A phenylalanine on one of the target's helices offered its aromatic ring to the binder, amid a patch of hydrophobic side chains bordered by glutamates and lysines. The target was a hemerythrin-like metal-binding domain-containing protein from Clostridium thermobutyricum.

Target sequence: MNNELDKYMLGQELIDEDHKELFKLVYKSYNIILDKFSLDKYDKIVDVIEELRDYTIYHFNREEELMLEMKYNKFFSHKVQHIEFIKKLEDINLNDIDKDQENYIKGLLDFVLDWIQNHILYMDSQFVDFYNNKIKKS

Starting minibinder, 67 residues: SRARRLRRLLDIYFGLKAQAGDELRQFVARIAQRPDPERRRFQLRRIIEIYREAIEDTLRRLRREAQ

Computed backbone of the complex, before any changes:
């Protein structure tokens, strides 16, 4: 089967494994909000979104460590985009979620998924190209 | 060795900080070309603050690794 995630696999093991976990958490969040049978789905979605936020911070820190080790010449412009995204995740108000907020959460997940996909394709890909070129010339 | 790691990280940091200064200067120049003065002021404050945060966070990371 063609895995929709294959186009987001950049060819660096550490980065690709973290990206798989990010997609897993996003899809888990969609599955929770779309589950008609869960009485506590809003509590569950709060927990998963907090997990997603924490994992995003963890993943960005790992990328940035690798970028520093490799002397990535676009490190700070890349880190600035990480900071901007984390600020948006931290501004999410999860304390007042109810039925009317379900569409808000779906919109949030759409934003997060779109951001992650574009960040991988257009920003992380440049770093992995840099990484692979530097290793080949070693 | 801790001292060798710290020296390596400081060399990386100072090289990358110079590049960040060049990047920020280019962003400021592009923002200055935008037509709306209120939007220019907001965007300038935002980009300067975000780069400051990135530099400060990187310094904190290096300080933790030096201990």
């Amino acid at each position: 089967m063609n895995n929709e995630l294959d186009k987001y696999m950049l060819g660096q093991e550490l980065i690709d494994e973290d990206h798989k976990e990010l997609f897993k958490l996003v899809y888990k969040s969609y599955n929770i909000i779309l589950d008609k049978f869960s009485l506590d789905k809003y509590d569950k979605i709060v927990d998963v979104i907090e997990e997603l936020r924490d994992y995003t911070i963890y993943h960005f820190n790992r990328e940035e460590e690798l970028m520093l080790e490799m002397k990535y010449n676009k490190f700070f412009s890349h880190k600035v985009q990480h900071i901007e995204f984390i600020k948006k995740l931290e501004d999410i108000n999860l304390n007042d979620i109810d039925k009317d907020q379900e569409n808000y959460i779906k919109g949030l997940l759409d934003f997060v998924l779109d951001w992650i996909q574009n960040h991988i394709l257009y920003m992380d890909s440049q770093f992995v190209d840099f990484y692979n070129n530097k290793i080949k010339k070693s | 060795s801790r001292a060798r790691r710290l020296r390596r990280l400081l060399d990386i940091y100072f090289g990358l900080k110079a590049q960040a200064g060049d990047e920020l200067r280019q962003f400021v120049a592009r923002i200055a070309q935008r037509p709306d003065p209120e939007r220019r002021r907001f965007q300038l404050r935002r980009i300067i603050e975000i780069y400051r945060e990135a530099i400060e966070d990187t310094l904190r990371r290096l300080r933790r690794e030096a201990q």

That ring belonged to the target's Phe76. Binder helix 1 met it through Leu16 and Ala20, and helix 2 through Ala54, Ile55 and Thr58. All structures here were computed, and each change in binding reflects a model's assessment of the predicted interface, not a measurement. Every mutation was made in the binder, with the starting design as the first running best.

## Design 1: A20S, Y51F, E65R

Binder Ala20 had rested against the target's Phe76 and Tyr51 against its Val80, while binder Glu65 had no steady partner. With A20S, Y51F and E65R, predicted binding was far weaker. The binder could not be placed reliably, so no contacts were available to explain the loss.

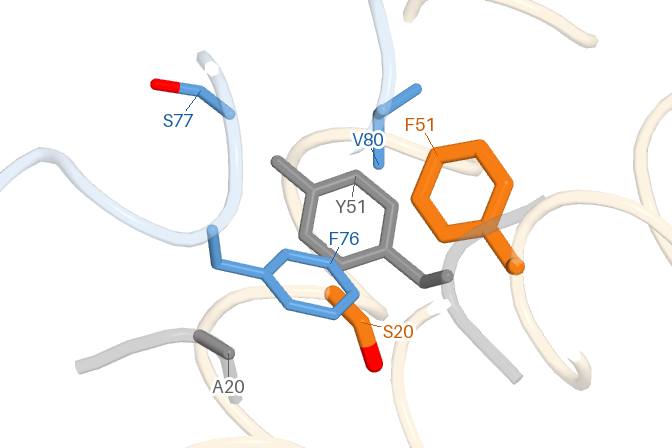
Y51F and A20S, with old side chains in gray and new ones in orange, beside the target's Phe76, Ser77 and Val80 in blue. In every panel, a dashed line is a polar contact in that particular model; only those that persist from model to model count as bonds in the text.

## Design 2: A20Y, R46Q, I55L

A20Y and I55L changed neighbours of the target's Phe76, and R46Q replaced an arginine that grazed its Glu84. The design ranked far worse, and its placement was uncertain. A tyrosine may not have fitted where alanine's methyl group met the ring, though that mutation was not tested alone.

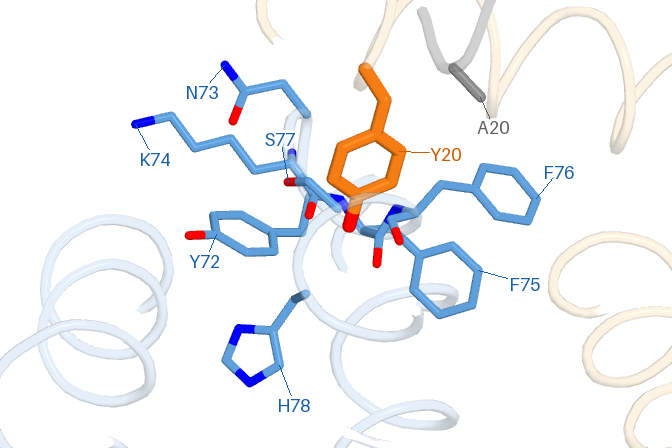
A20Y, laid onto the earlier design's pose, with target residues Tyr72 through His78.

## Design 3: D57R

D57R reversed the charge of an aspartate that formed a salt bridge with the target's Lys79 but also lay near its Glu64. Predicted affinity decreased. Arg57 paired with the target's Glu64 and Glu65, yet sat close to the positive Lys79. The binder shifted, and its Leu16 lost the target's Phe75 and Phe76. The new salt bridges apparently did not repay the repulsion and disturbed packing.

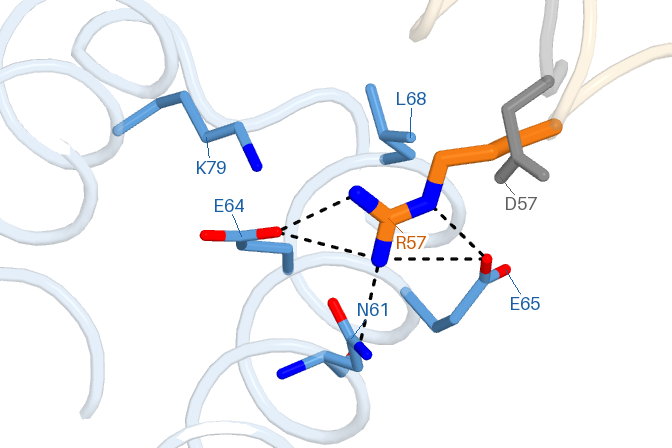
D57R, with the old binder laid onto the new pose, near the target's Glu64, Glu65 and Lys79.

## Design 4: L16I, E23K, E53P

Binder Leu16 had touched the target's Phe75 and Phe76, Glu23 had hydrogen-bonded to its Ser77 backbone, and Glu53 had met its Ile83 and Lys87. L16I, E23K and E53P brought a large predicted loss, with no dependable bound arrangement. Proline disrupts helices and lysine cannot accept hydrogen bonds as glutamate does, so several causes were plausible.

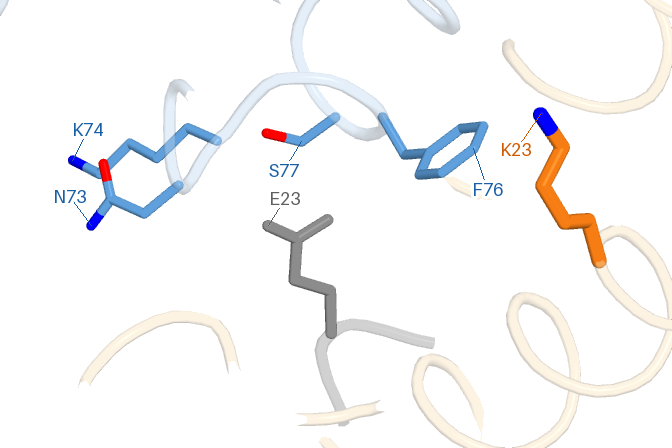
E23K, laid onto the earlier design's pose, beside the target's Asn73, Lys74, Phe76 and Ser77.

## Design 5: L16I, K17H, Y51R

L16I again altered the leucine beside the target's Phe75 and Phe76, K17H replaced a lysine that brushed Phe76, and Y51R removed the ring lying on target Val80. The modelled interaction got much weaker. Arg51 reached Phe76 and Val80, but binder Ile16 and Thr58 lost Phe76, and His17 had no steady partner. Poorer enclosure of that ring may have contributed.

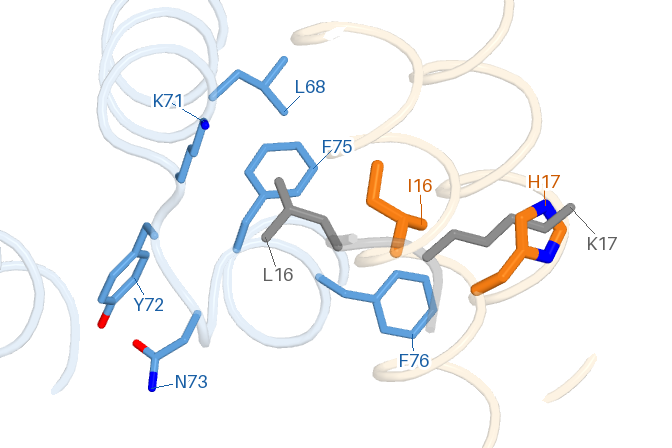
L16I and K17H near the target's Leu68, Phe75 and Phe76.

## Design 6: Y51G

Y51G removed the side chain that had covered the target's Val80. Predicted affinity decreased sharply. Gly51 made only glancing contact with target Phe76, and binder Thr58 lost that ring. This single mutation showed that the tyrosine mattered to the prediction, probably by burying hydrophobic surface, although glycine may also have loosened the helix.

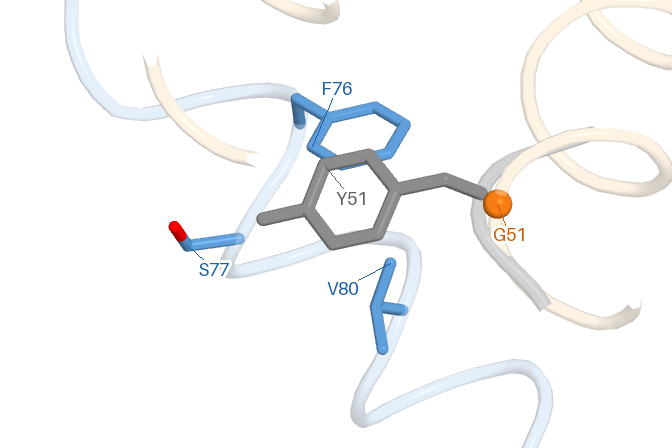
Y51G with the target's Phe76, Ser77 and Val80.

## Design 7: I55L

I55L exchanged an isoleucine touching the target's Phe76 for its isomer. Predicted binding was stronger, and this became the running best. Leu55 still touched Phe76, while binder Gln19 gained that ring and a hydrogen bond to the target's Tyr72 backbone. Binder Ala54 and Thr58 lost Phe76, and Leu16 lost target Phe75. Leucine branches farther from the backbone and suits helices better, which may have let the interface settle differently.

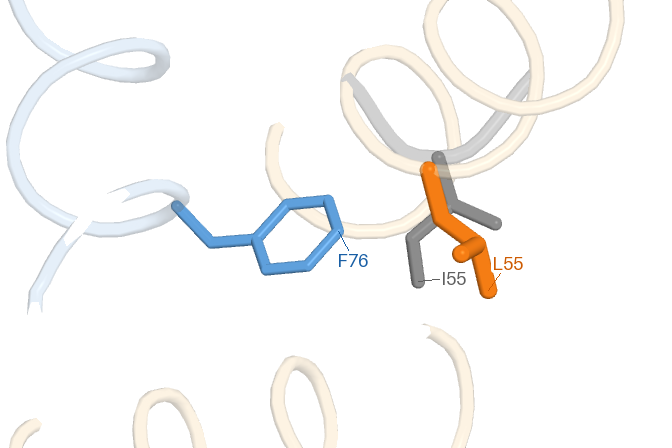
I55L beside the target's Phe76.

## Design 8: L44I, D57L, E65R

Binder Leu44 had no steady target contact, Asp57 sat by the target's Lys79 and Glu64, and binder Glu65 now lay near the target's own Glu65. L44I, D57L and E65R gave a predicted gain, and all were carried forward. Ile44 stayed out of contact, Leu57 lay along Lys79, and Arg65 formed a salt bridge with target Glu65. Removing negative charges opposite an acidic patch probably helped, but the contributions were not separated.

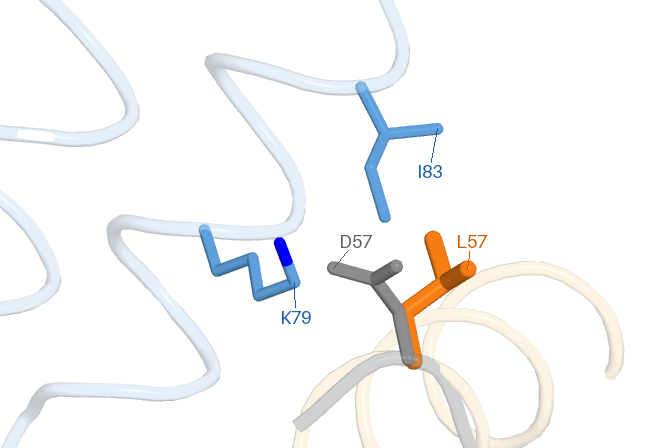
D57L with the target's Lys79 and Ile83.

## Design 9: L16I, R46A, A54R

L16I, R46A and A54R replaced residues that respectively touched the target's Phe76, skimmed its Glu84 and sat against its Lys79. The design ranked far below the running best, and the model found no convincing way to dock it. A long, positive arginine beside Lys79 could have caused both crowding and repulsion, though L16I was also a suspect.

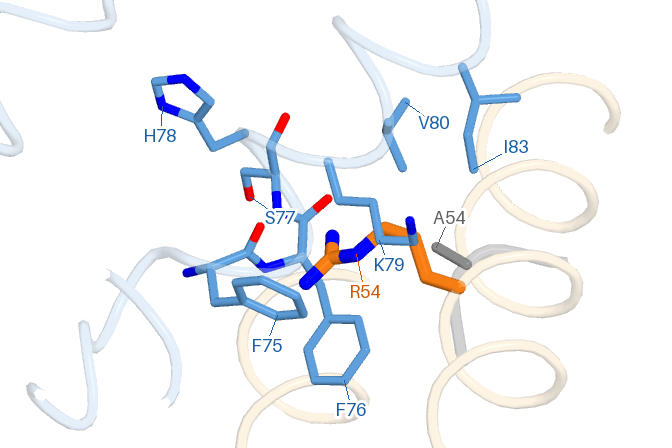
A54R, laid onto the earlier design's pose, near the target's Phe76, Lys79, Val80 and Ile83.

## Design 10: R46K, L57V, R65Y

Binder Arg46 had lightly touched the target's Glu84, Leu57 had leaned on its Lys79, and Arg65 had paired with its Glu65. With R46K, L57V and R65Y, the modelled interaction got weaker. Val57 kept Lys79, but Lys46 had no steady partner and Tyr65 scarcely reached Glu65. The missing salt bridge or valine's poorer fit to a helix may have been responsible.

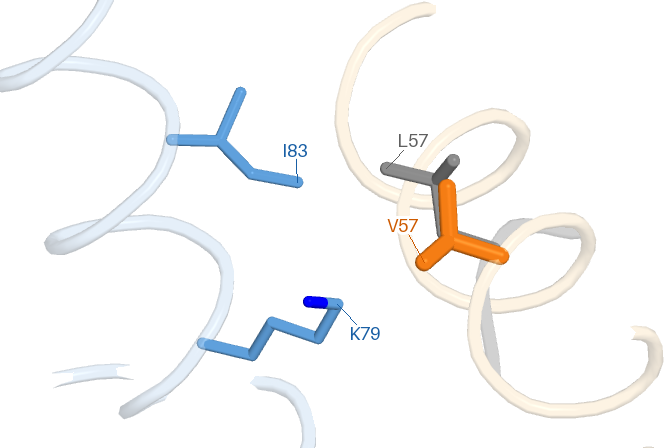
L57V beside the target's Lys79 and Ile83.

## Design 11: I50T, E53D, L55V

I50T made a polar residue of the isoleucine spanning the target's Val80, Ile83 and Glu84. E53D shortened the partner of its Ile83 and Lys87, and L55V shortened a neighbour of its Phe76. A large predicted loss followed. Thr50 kept Val80 and Ile83 and hydrogen-bonded to Glu84, and Val55 kept Phe76, but Asp53 lost Ile83 and the salt bridge. Keeping the charge without the reach may have been part of the problem.

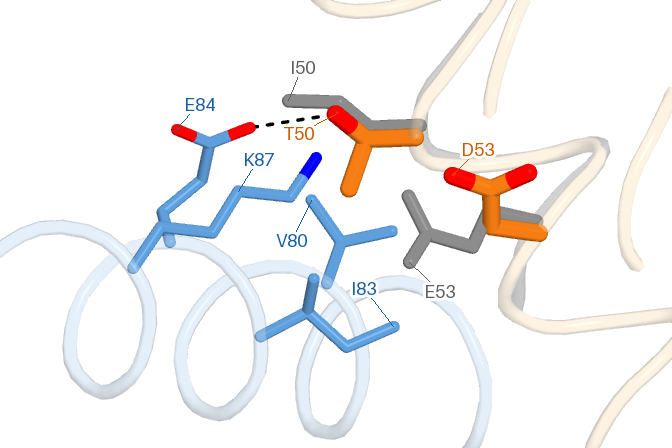
I50T and E53D with the target's Val80, Ile83, Glu84 and Lys87.

## Design 12: A54R, R61K, R65L

Binder Ala54 had adjoined the target's Lys79, Arg61 had engaged its Asn61, Glu64 and Leu68, and Arg65 had paired with its Glu65. After A54R, R61K and R65L, predicted binding was much weaker, and no trustworthy complex emerged. Both designs containing A54R ended this way, suggesting that arginine fitted poorly there, although neither isolated it.

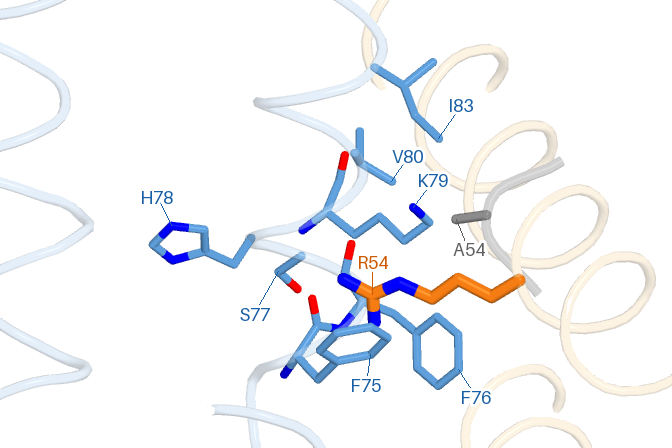
A54R, overlaid on the earlier design's pose, with target residues Phe75 through Val80 and Ile83.

## Design 13: I12E, F27D, R30A

I12E, F27D and R30A changed helix 1 residues that had no steady target contact in the running best. Predicted affinity increased, and all three mutations were kept. Asp27 just grazed the target's Ser77, binder Tyr51 lost its contacts with that serine, and Glu12 and Ala30 had no steady partners. The contacts did not explain the gain.

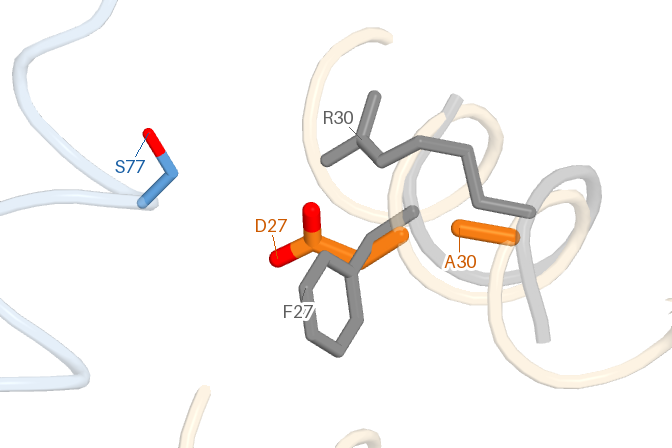
F27D and R30A with the target's Ser77.

## Design 14: Q19N, R46A, E53A

Binder Gln19 had hydrogen-bonded to the target's Tyr72 backbone and touched its Asn73 and Phe76. Arg46 now formed a salt bridge with target Glu84, and Glu53 still met target Ile83 and Lys87. With Q19N, R46A and E53A, the design ranked far worse. Asn19 retained only Phe76, and neither alanine held a contact, so the shorter side chains probably fell short of useful polar partners.

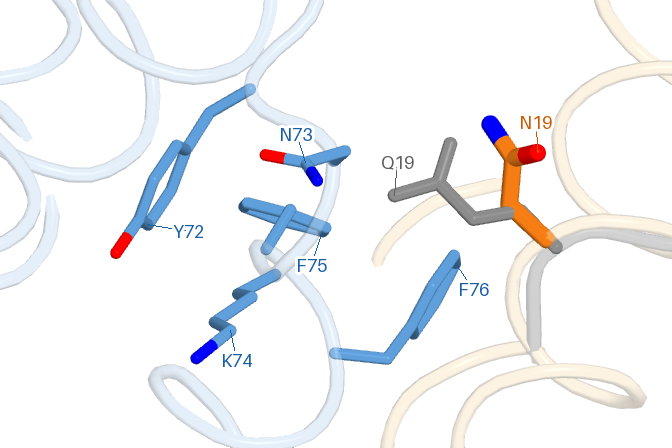
Q19N beside target residues Tyr72 through Phe76.

## Design 15: Y51Q, A54L, T58Q

Binder Tyr51 had covered the target's Phe76 and Val80, Ala54 its Lys79, and Thr58 its Leu68, Phe75 and, once more, Phe76. Y51Q, A54L and T58Q made the modelled interaction much weaker. Leu54 added Phe76 and Ile83, but Gln51 lost Val80 and Gln58 lost Phe75. Binder Glu53 and Leu57 also lost their partners. The larger residue at 54 may have propped the helix away, compounding the loss of tyrosine.

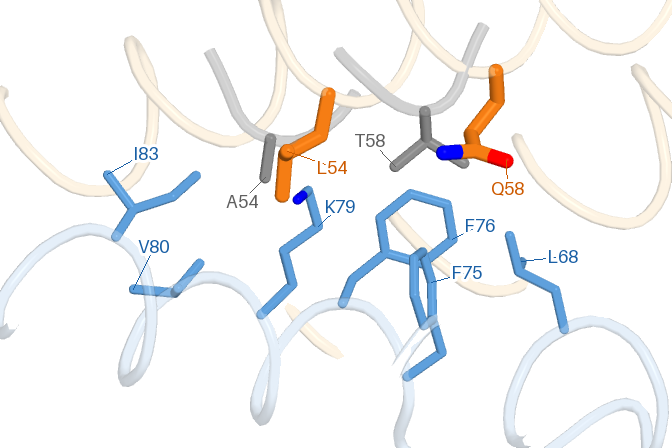
A54L and T58Q near the target's Leu68, Phe75, Phe76, Lys79 and Ile83.

## Design 16: L55Q

L55Q put a polar side chain in place of the leucine against the target's Phe76. Predicted binding was about the same, and the running best kept leucine. Gln55 still touched the ring, though binder Gln19 no longer did. Like leucine, glutamine has no branch next to the backbone, so shape may have mattered more here than hydrophobicity.

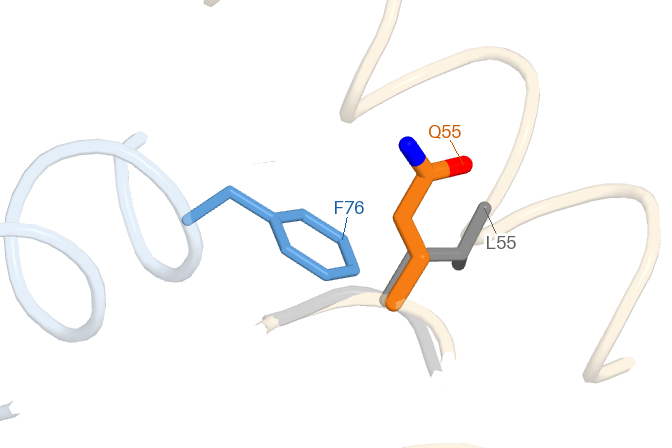
L55Q beside the target's Phe76.

## Design 17: R46Q

R46Q neutralised the arginine paired with the target's Glu84. Predicted affinity was essentially unchanged, and the mutation was not kept. Gln46 made no steady contact, so that salt bridge appeared dispensable. This suggested that the loss in design 14 owed more to Q19N, E53A or both than to R46A.

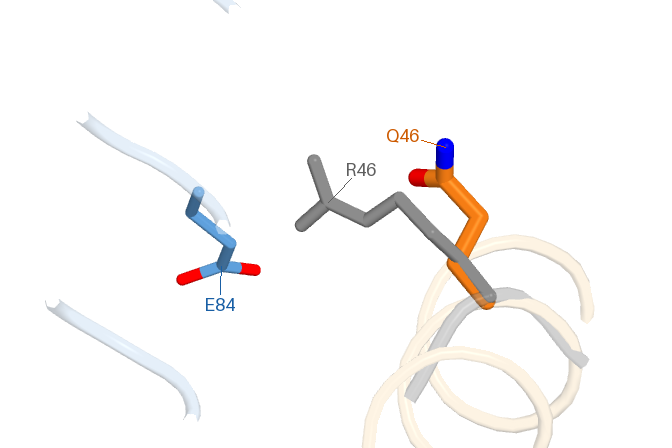
R46Q with the target's Glu84.

## The overall best

Design 13 was the overall best, carrying I12E, F27D, R30A, L44I, I55L, D57L and E65R. It ranked far better than the start, and its interface was predicted with confidence.

Final sequence: SRARRLRRLLDEYFGLKAQAGDELRQDVAAIAQRPDPERRRFQIRRIIEIYREALELTLRRLRRRAQ

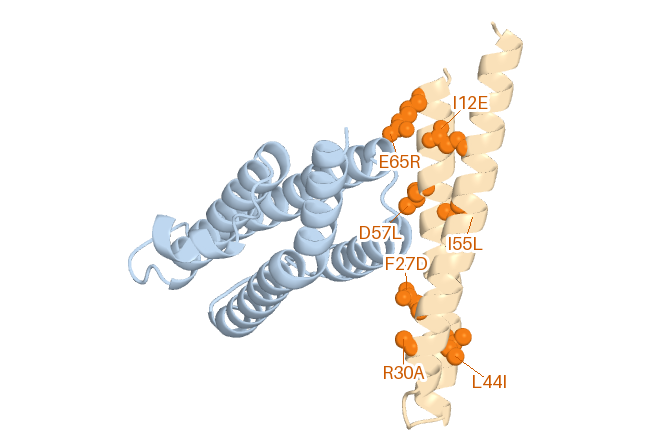
The whole final complex, with the target in pale blue, the binder in pale orange and side chains that differ from the start as orange spheres.

The predictions favored a binder that surrounded the target's Phe76, here with Leu16, Ala20, Tyr51, Leu55 and Thr58. Single mutations supported a large side chain at 51, where tyrosine also covered target Val80, and one without an early branch at 55. On the binder's helix 1, Gln19 and Glu23 supplied hydrogen bonds to the target backbone around that ring. On helix 2, hydrophobic Ile50 covered target Val80 and Ile83, and Glu53 was long enough to reach target Lys87. Near the target's Glu64 and Glu65, the favored combination was an uncharged Leu57 with positive Arg61 and Arg65.

The predictions disfavored glycine at binder position 51 and arginine at 57. Less certainly, because the mutations came in groups, they argued against enlarging Ala20 or Ala54, putting isoleucine at 16, shortening Gln19 or Glu53, reversing the charge of Glu23, or placing proline in helix 2.